# Nanobody variants against a lipocalin-like domain-containing protein

The target is a lipocalin-like domain-containing protein from Pseudomonadota.

Target sequence: MVSSPWVGRWQGPEGTYLEITGGPGTYSVTVQNLDGPRSFNAKAGTDTLVFERDGVLETIHAGSGPETGMKWLADKRDCLIVKTGEGYCRD

Starting nanobody, numbered sequentially: QVQLQESGGGLVQPGGSLRLSCAASGSTIIFFVMGWYRQAPGKQRELVAAIFSDGSPIYADSVKGRFTISRDNAKNTVYLQMNSLKPEDTAVYYCTAYDDRALTFYWGQGTQVTVSS

Modelled complex:
């Protein structure tokens, strides 16, 4: 079950970030990527957050920096991952 | 491993209705995010509707107010009630299940919906 420890800001490379507010159960997720900040309503699953983006369901799960597939995050340990190449870390 | 079997597709006139069903086997769906995608010829697959384990639905803008997703966990089945159908709804409709414990999407084989005079 996703819990409140994910709330707050998670840093990606080159000024990107993921910010999670709200809860429990229903969260606001803000993603700052190439297209500027975009916000989504997300629902907690057992081990993920799920939101709709551009006609598909996207998921966020916890993992390590190497699991992001991003060299800039390879030394991080505490990360949230949307997909390979889209990850955000706190450490 | 989850298997998904869609039914209820067919040919319908504009303004008509269809009800799609998706029977799941191999696992209970009670923890899954269940959904329907569709794909028209020459287009990318797109989300139509999803329903979370708590019964909360989401819909694509193009179907809001016309389509209703529901789940019956006791029958291990998900439904899509499609009303006020338009030619633009013509597509293959796929049932999906997302198991977020395994980070895995499962897909059905699809059922054809054709809206035509």
């Amino acid at each position: 079950m996703v819990s409140s420890p994910w709330v707050g800001r998670w840093q990606g490379p080159e000024g990107t970030y993921l910010e999670i507010t709200g809860g429990p159960g229903t969260y606001s997720v803000t993603v700052q990527n190439l297209d500027g900040p975009r916000s989504f309503n997300a629902k907690a699953g057992t081990d993920t957050l799920v939101f709709e983006r551009d006609g598909v369901l996207e998921t966020i799960h916890a993992g390590s920096g190497p699991e992001t597939g991003m060299k800039w995050l390879a030394d991080k340990r505490d990360c949230l991952i949307v997909k390979t190449g889209e990850g955000y870390c706190r450490d | 491993q989850v298997q998904l079997q869609e039914s209820g597709g067919g040919l319908v006139q504009p303004g008509g209705s269809l009800r799609l069903s998706c029977a799941a086997s191999g696992s209970t769906i009670i923890f899954f995010v269940m959904g329907w995608y569709r794909q028209a010829p020459g287009k990318q697959r797109e989300l139509v509707a999803a329903i979370f384990s708590d019964g909360s639905p989401i819909y694509a803008d193009s179907v809001k107010g016309r389509f209703t997703i529901s789940r019956d966990n006791a029958k291990n089945t998900v439904y899509l009630q499609m009303n006020s159908l338009k030619p633009e709804d013509t597509a293959v409709y796929y049932c999906t299940a997302y198991d977020d414990r395994a980070l895995t999407f499962y897909w059905g084989q699809g059922t054809q919906v054709t809206v035509s005079s």

All structures and binding changes here are computational predictions, not measurements.

## CDR2 and the tip of CDR3

The first variant, p.Ile58Glu, replaces a binder CDR2 residue that grazes target Glu52 and Leu57. With this mutation, binding is predicted to be sharply reduced. No reliable complex emerges, possibly because target Glu52 repels the added carboxylate. The starting design remains the parent.

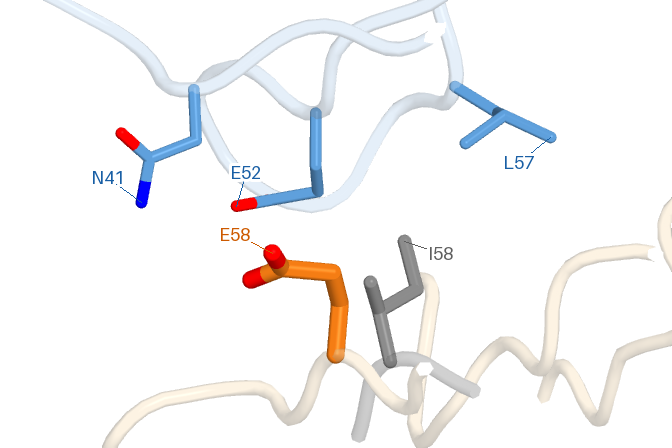
Mutation p.Ile58Glu (old side chain gray, new orange) with target Asn41, Glu52 and Leu57 (blue). These views use one predicted model apiece and draw its polar contacts as dashes; the text follows the consensus of the predictions, so the two can differ.

Variant p.Asp100Gln/p.Arg101Ser/p.Leu103Thr alters CDR3, where Asp100 hydrogen-bonds to the backbone of target loop Thr46–Thr48, Arg101 rests on target Thr46, and Leu103 meets target His61. It is classified as strongly affinity-reducing in the model. Its placement is uncertain; glutamine may suit the loop less well than the shorter, charged aspartate.

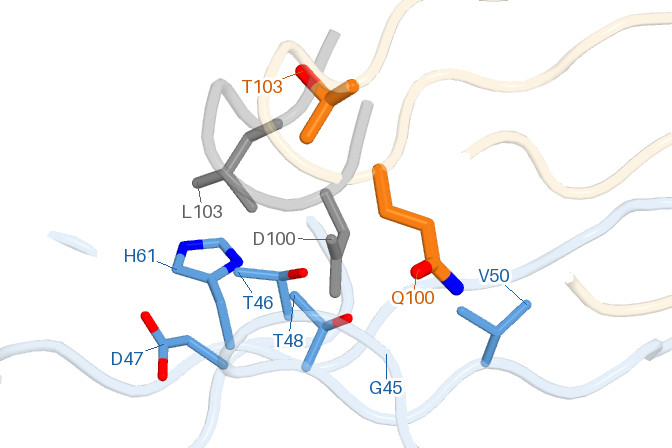
Mutations p.Asp100Gln/p.Leu103Thr with target Gly45–Thr48 and His61.

Variant p.Ser56Asp/p.Asp100Phe/p.Leu103Tyr changes two of those positions plus binder Ser56, which hydrogen-bonds to target Lys43. Our model suggests that it greatly hinders recognition. New contacts cannot be assigned, but a phenyl ring cannot replace aspartate's hydrogen bonds.

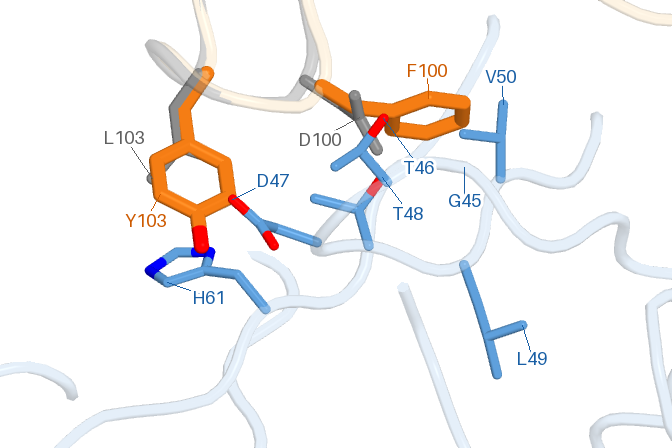
Mutations p.Asp100Phe/p.Leu103Tyr on the parent's pose, with target Gly45–Val50 and His61.

Mutation p.Phe52Ile removes a binder ring lying against target Lys43 and Val50. The predicted effect on affinity is highly beneficial, and this variant becomes the parent. Ile52 touches only target Lys43, and binder Asp54 loses its salt bridge to that lysine. However, binder Phe31 gains a backbone hydrogen bond to target Thr46, while binder Leu47 and Ile58 reach target Val56 and Lys43, respectively. The benefit may come from this wider resettling.

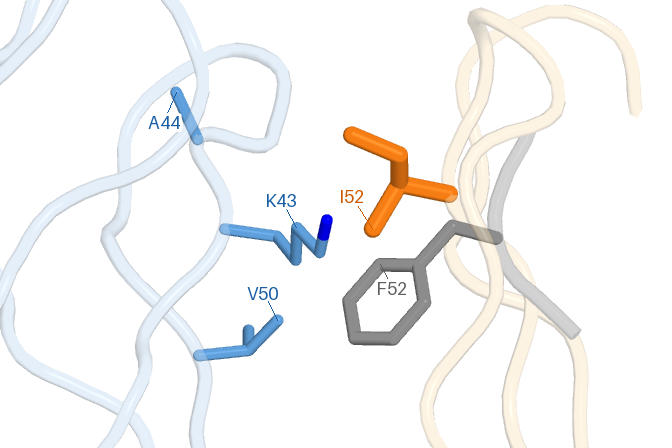
Mutation p.Phe52Ile with target Lys43, Ala44 and Val50.

## The target's strands and adjoining loop

Variant p.Ala50Arg/p.Tyr98Glu/p.Leu103Phe replaces residues touching target Leu57, Thr59 and His61, respectively. It is expected to bind far less avidly than the parent. No dependable pose results, perhaps because charges intrude on largely nonpolar contacts.

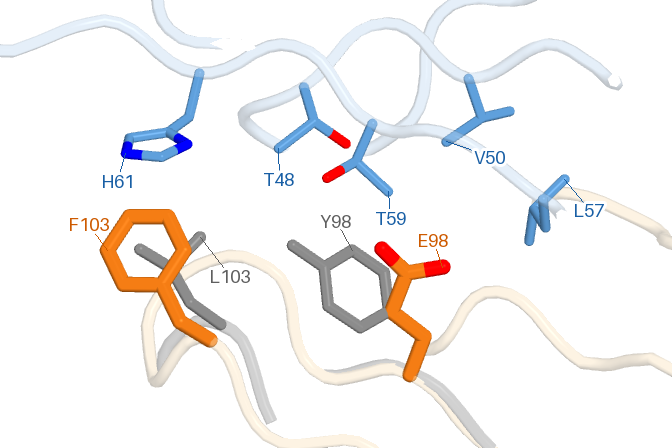
Mutations p.Tyr98Glu/p.Leu103Phe on the parent's pose, with target Leu57, Thr59 and His61.

Variant p.Asp100Gly/p.Arg101Leu/p.Leu103Val changes the binder's loop-binding aspartate, an arginine now grazing target Asp47, and the leucine against target His61. With these mutations, modelled binding is greatly reduced. The interface is unresolved; glycine's lack of a side chain to hold the loop may contribute.

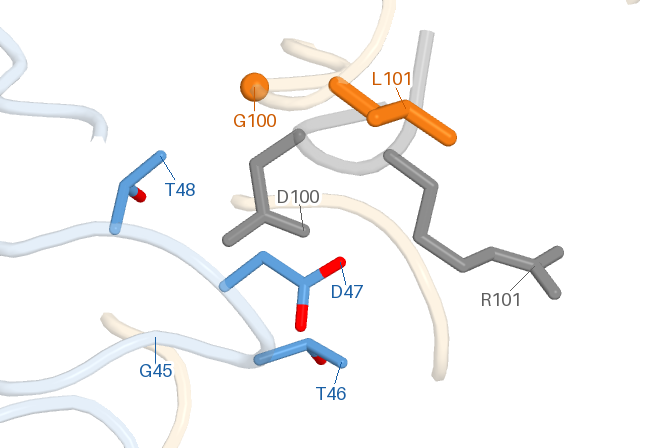
Mutations p.Asp100Gly/p.Arg101Leu on the parent's pose, with target Gly45–Thr48.

Variant p.Ile52Val/p.Ser56Gln/p.Asp100Leu alters that aspartate and two residues contacting target Lys43. Its computed classification is strongly affinity-reducing. No clear binding mode appears. Leucine resembles aspartate in shape but cannot supply its hydrogen bonds, although the other mutations may also matter.

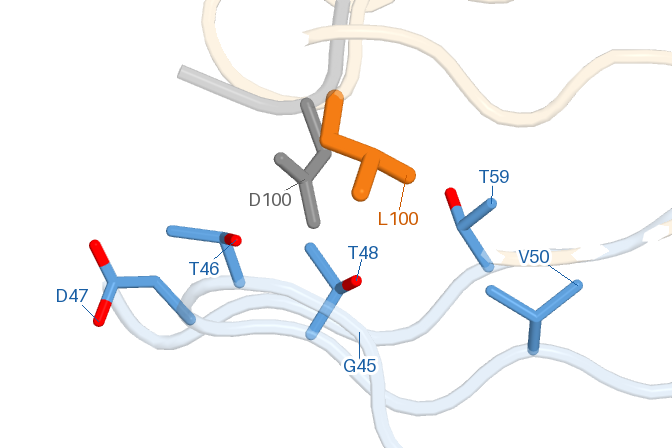
Mutation p.Asp100Leu with target Gly45–Thr48, Val50 and Thr59.

## Around target Lys43, Thr59 and His61

Variant p.Ser56Asp/p.Leu103Arg puts charges at binder positions touching target Lys43 and His61, respectively. Our model suggests that the pair severely hinders recognition. Without a trustworthy structure, the cause is unclear.

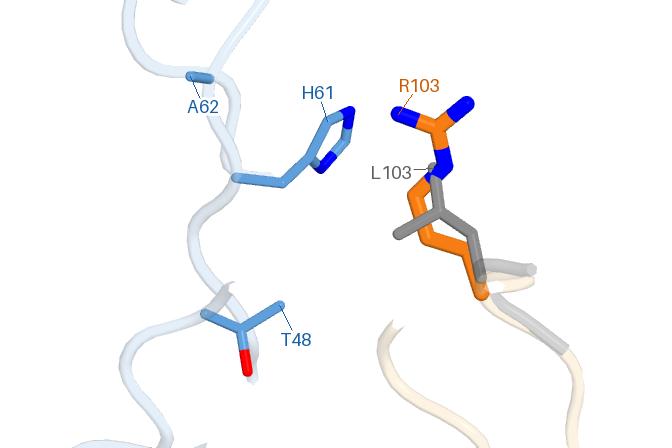
Mutation p.Leu103Arg with target Thr48, His61 and Ala62.

Variant p.Tyr98Phe/p.Leu103Arg combines the same arginine with removal of the hydroxyl from the binder ring on target Thr59. Essentially no effect on affinity is expected, and the parent is retained. Binder Phe98 touches target Thr48 and Thr59, while Arg103 lies against target His61. Arginine thus seems tolerable, perhaps because its aliphatic stem substitutes for leucine.

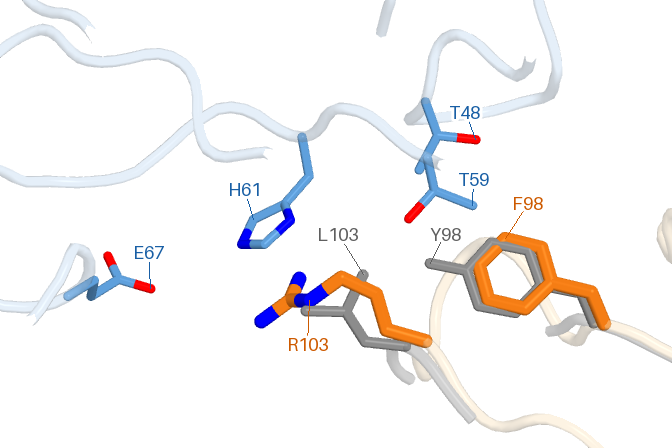
Mutations p.Tyr98Phe/p.Leu103Arg with target Thr48, Thr59, His61 and Glu67.

Mutation p.Ser56Asp alone replaces the serine beside target Lys43. This binder is expected to bind much less avidly than the parent. Despite the apparent charge complementarity, it finds no convincing pose, so contacts offer no explanation.

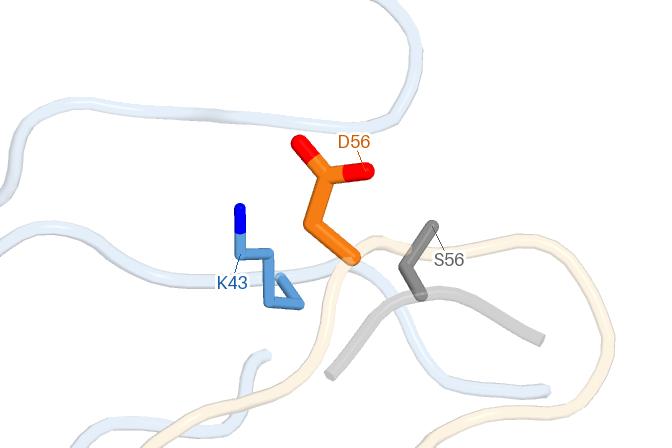
Mutation p.Ser56Asp with target Lys43.

Variant p.Tyr98Glu/p.Asp100Gly/p.Arg101Ser replaces the ring on target Thr59, the loop-binding aspartate and the arginine near target Asp47. With these applied, predicted binding falls steeply. The complex is poorly defined, plausibly because aromatic packing and hydrogen bonding are removed together.

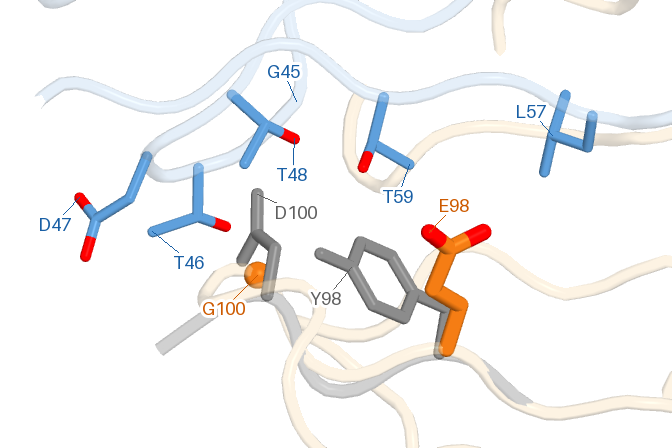
Mutations p.Tyr98Glu/p.Asp100Gly on the parent's pose, with target Gly45–Thr48 and Thr59.

Variant p.Ile29Ser/p.Ser56Asp/p.Leu103Arg revisits the positions facing target Lys43 and His61 and also changes Ile29, a CDR1 residue without persistent target contact. Its predicted classification is affinity-enhancing, and all three mutations carry forward. Binder Asp56 forms a salt bridge with target Lys43, and Arg103 hydrogen-bonds to target His61. Binder Phe32 gains contact with target Ala44, Gly45 and Thr48, while some contacts lapse, including binder Phe31's hydrogen bond.

Only p.Ile29Ser separates this variant from the unfavorable p.Ser56Asp/p.Leu103Arg, so it makes the difference in this background. Ser29 has no persistent target contact either, suggesting an indirect effect, perhaps on CDR1 conformation.

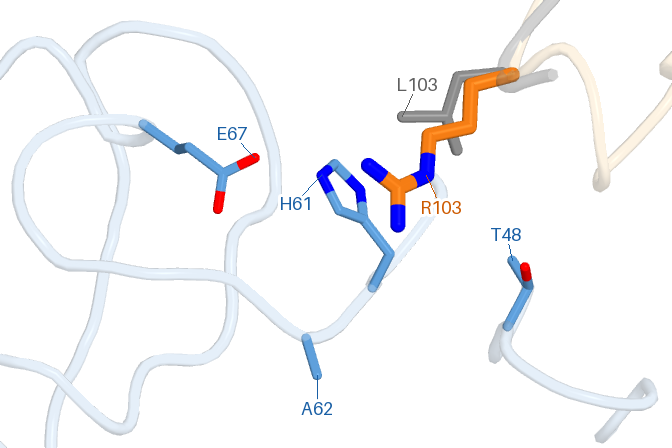
Mutation p.Leu103Arg with target Thr48, His61, Ala62 and Glu67.

## The surface around target Val50

Variant p.Ile52Phe/p.Tyr98Phe changes residues touching target Lys43 and Thr59, respectively. Our model suggests that it enhances recognition, and it becomes the parent. Both rings keep those contacts and reach target Val50, Phe98 also meets target Thr48, and binder Asp54 regains its salt bridge. Fuller hydrophobic packing may explain the gain, though neither mutation is isolated. Since isoleucine was favored earlier, the preference at binder position 52 may depend on its surroundings.

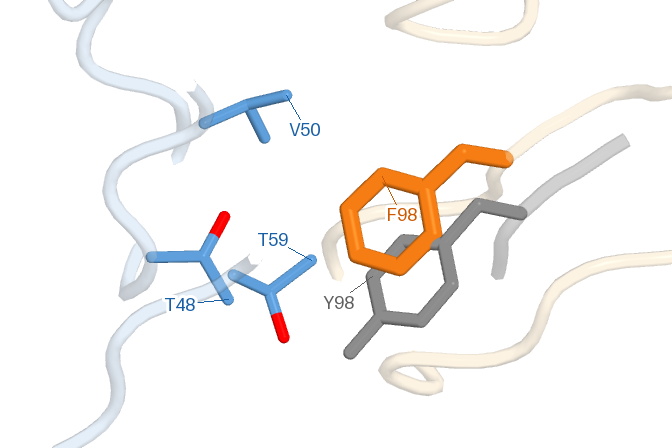
Mutation p.Tyr98Phe with target Thr48, Val50 and Thr59.

Variant p.Phe32Tyr/p.Phe52Trp/p.Phe98Tyr enlarges three binder rings surrounding target Val50. The expected effect on affinity is highly detrimental. The rings keep their partners, and Tyr32 even adds hydrogen bonds to the backbone of target Lys43–Gly45, so the contacts do not explain the loss. Crowding or burial of polar groups is possible.

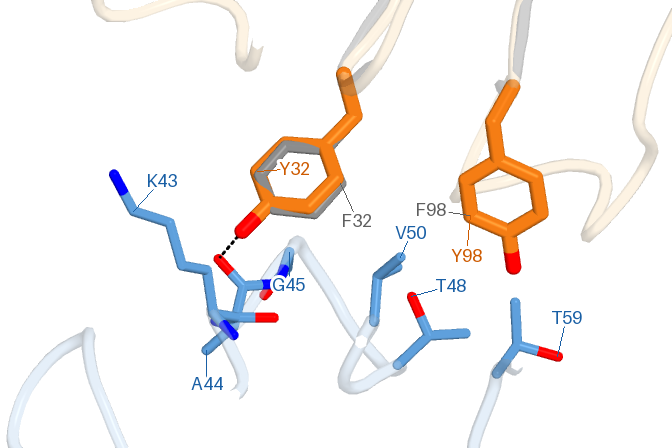
Mutations p.Phe32Tyr/p.Phe98Tyr with target Lys43–Gly45, Thr48, Val50 and Thr59.

## The loop around target Thr46

Variant p.Asp100Asn/p.Arg101Leu/p.Arg103Asn neutralizes three binder residues: Asp100 hydrogen-bonds to target Thr46, Arg101 grazes it, and Arg103 engages target Thr48 and His61. The variant is predicted to bind less avidly than the parent. Asn100 keeps a hydrogen bond to the backbone of target Thr46 and Leu101 rests on that residue, but Asn103 scarcely reaches target Thr59 and His61. Lost reach or charge may be responsible.

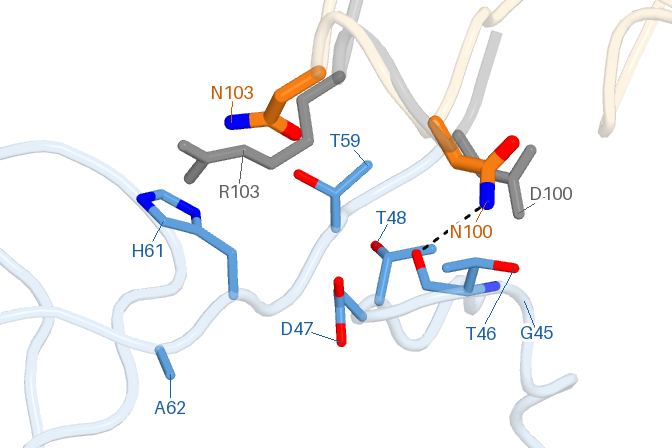
Mutations p.Asp100Asn/p.Arg103Asn with target Gly45–Thr48, Thr59 and His61.

Variant p.Phe52Lys/p.Asp100Gly replaces the ring on target Lys43 and Val50 and the aspartate holding target Thr46. With both applied, computed binding is greatly reduced. No credible pose remains; the new lysine may repel target Lys43 while glycine releases the loop.

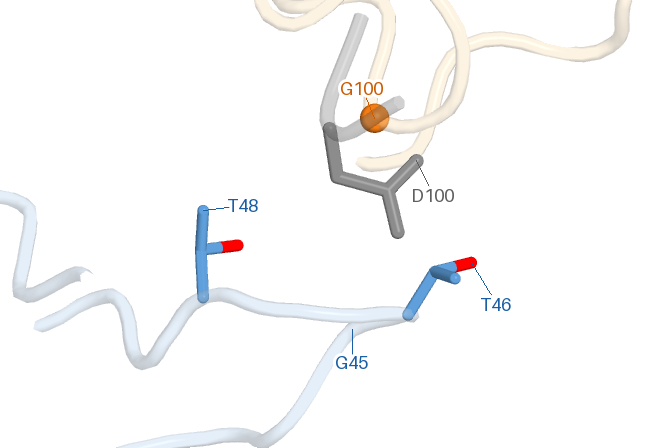
Mutation p.Asp100Gly on the parent's pose, with target Gly45, Thr46 and Thr48.

## The whole interface

The best design carries p.Ile29Ser/p.Ser56Asp/p.Tyr98Phe/p.Leu103Arg, with the original Phe52 restored, and is predicted to bind far better than the starting nanobody.

Final sequence: QVQLQESGGGLVQPGGSLRLSCAASGSTSIFFVMGWYRQAPGKQRELVAAIFSDGDPIYADSVKGRFTISRDNAKNTVYLQMNSLKPEDTAVYYCTAFDDRARTFYWGQGTQVTVSS

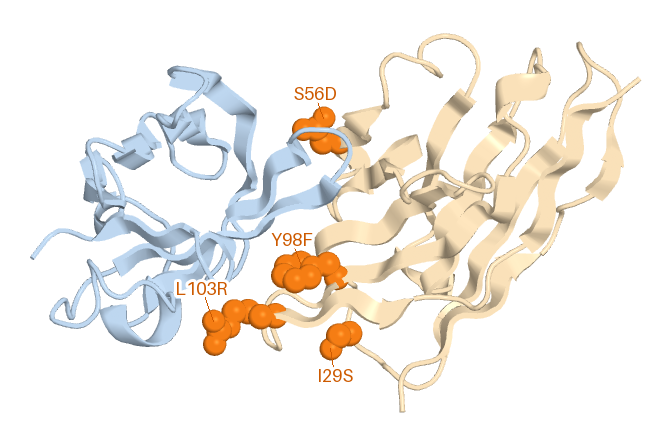
The final complex, with the target pale blue, the binder pale orange and side chains differing from the start as orange spheres.

The predictions favor phenylalanines at binder positions 32, 52 and 98 around target Val50, bordered by polar contacts. Binder Asp100 holds the target's Thr46 loop, and every variant replacing it fares worse, though none changes it alone. Binder position 103 appears to need enough length to reach target His61, as leucine and arginine do. Binder Asp54 and Asp56 pair with target Lys43, but Asp56 is favored only in designs that also carry Ser29 and Arg103. Binder Tyr37, Leu47 and Phe105, never varied, cover the target strand around Leu57.

The predictions disfavor glutamate at binder position 58, enlarging the three phenylalanines together, and combinations that remove Asp100 or put charge at binder positions 50, 52 or 98.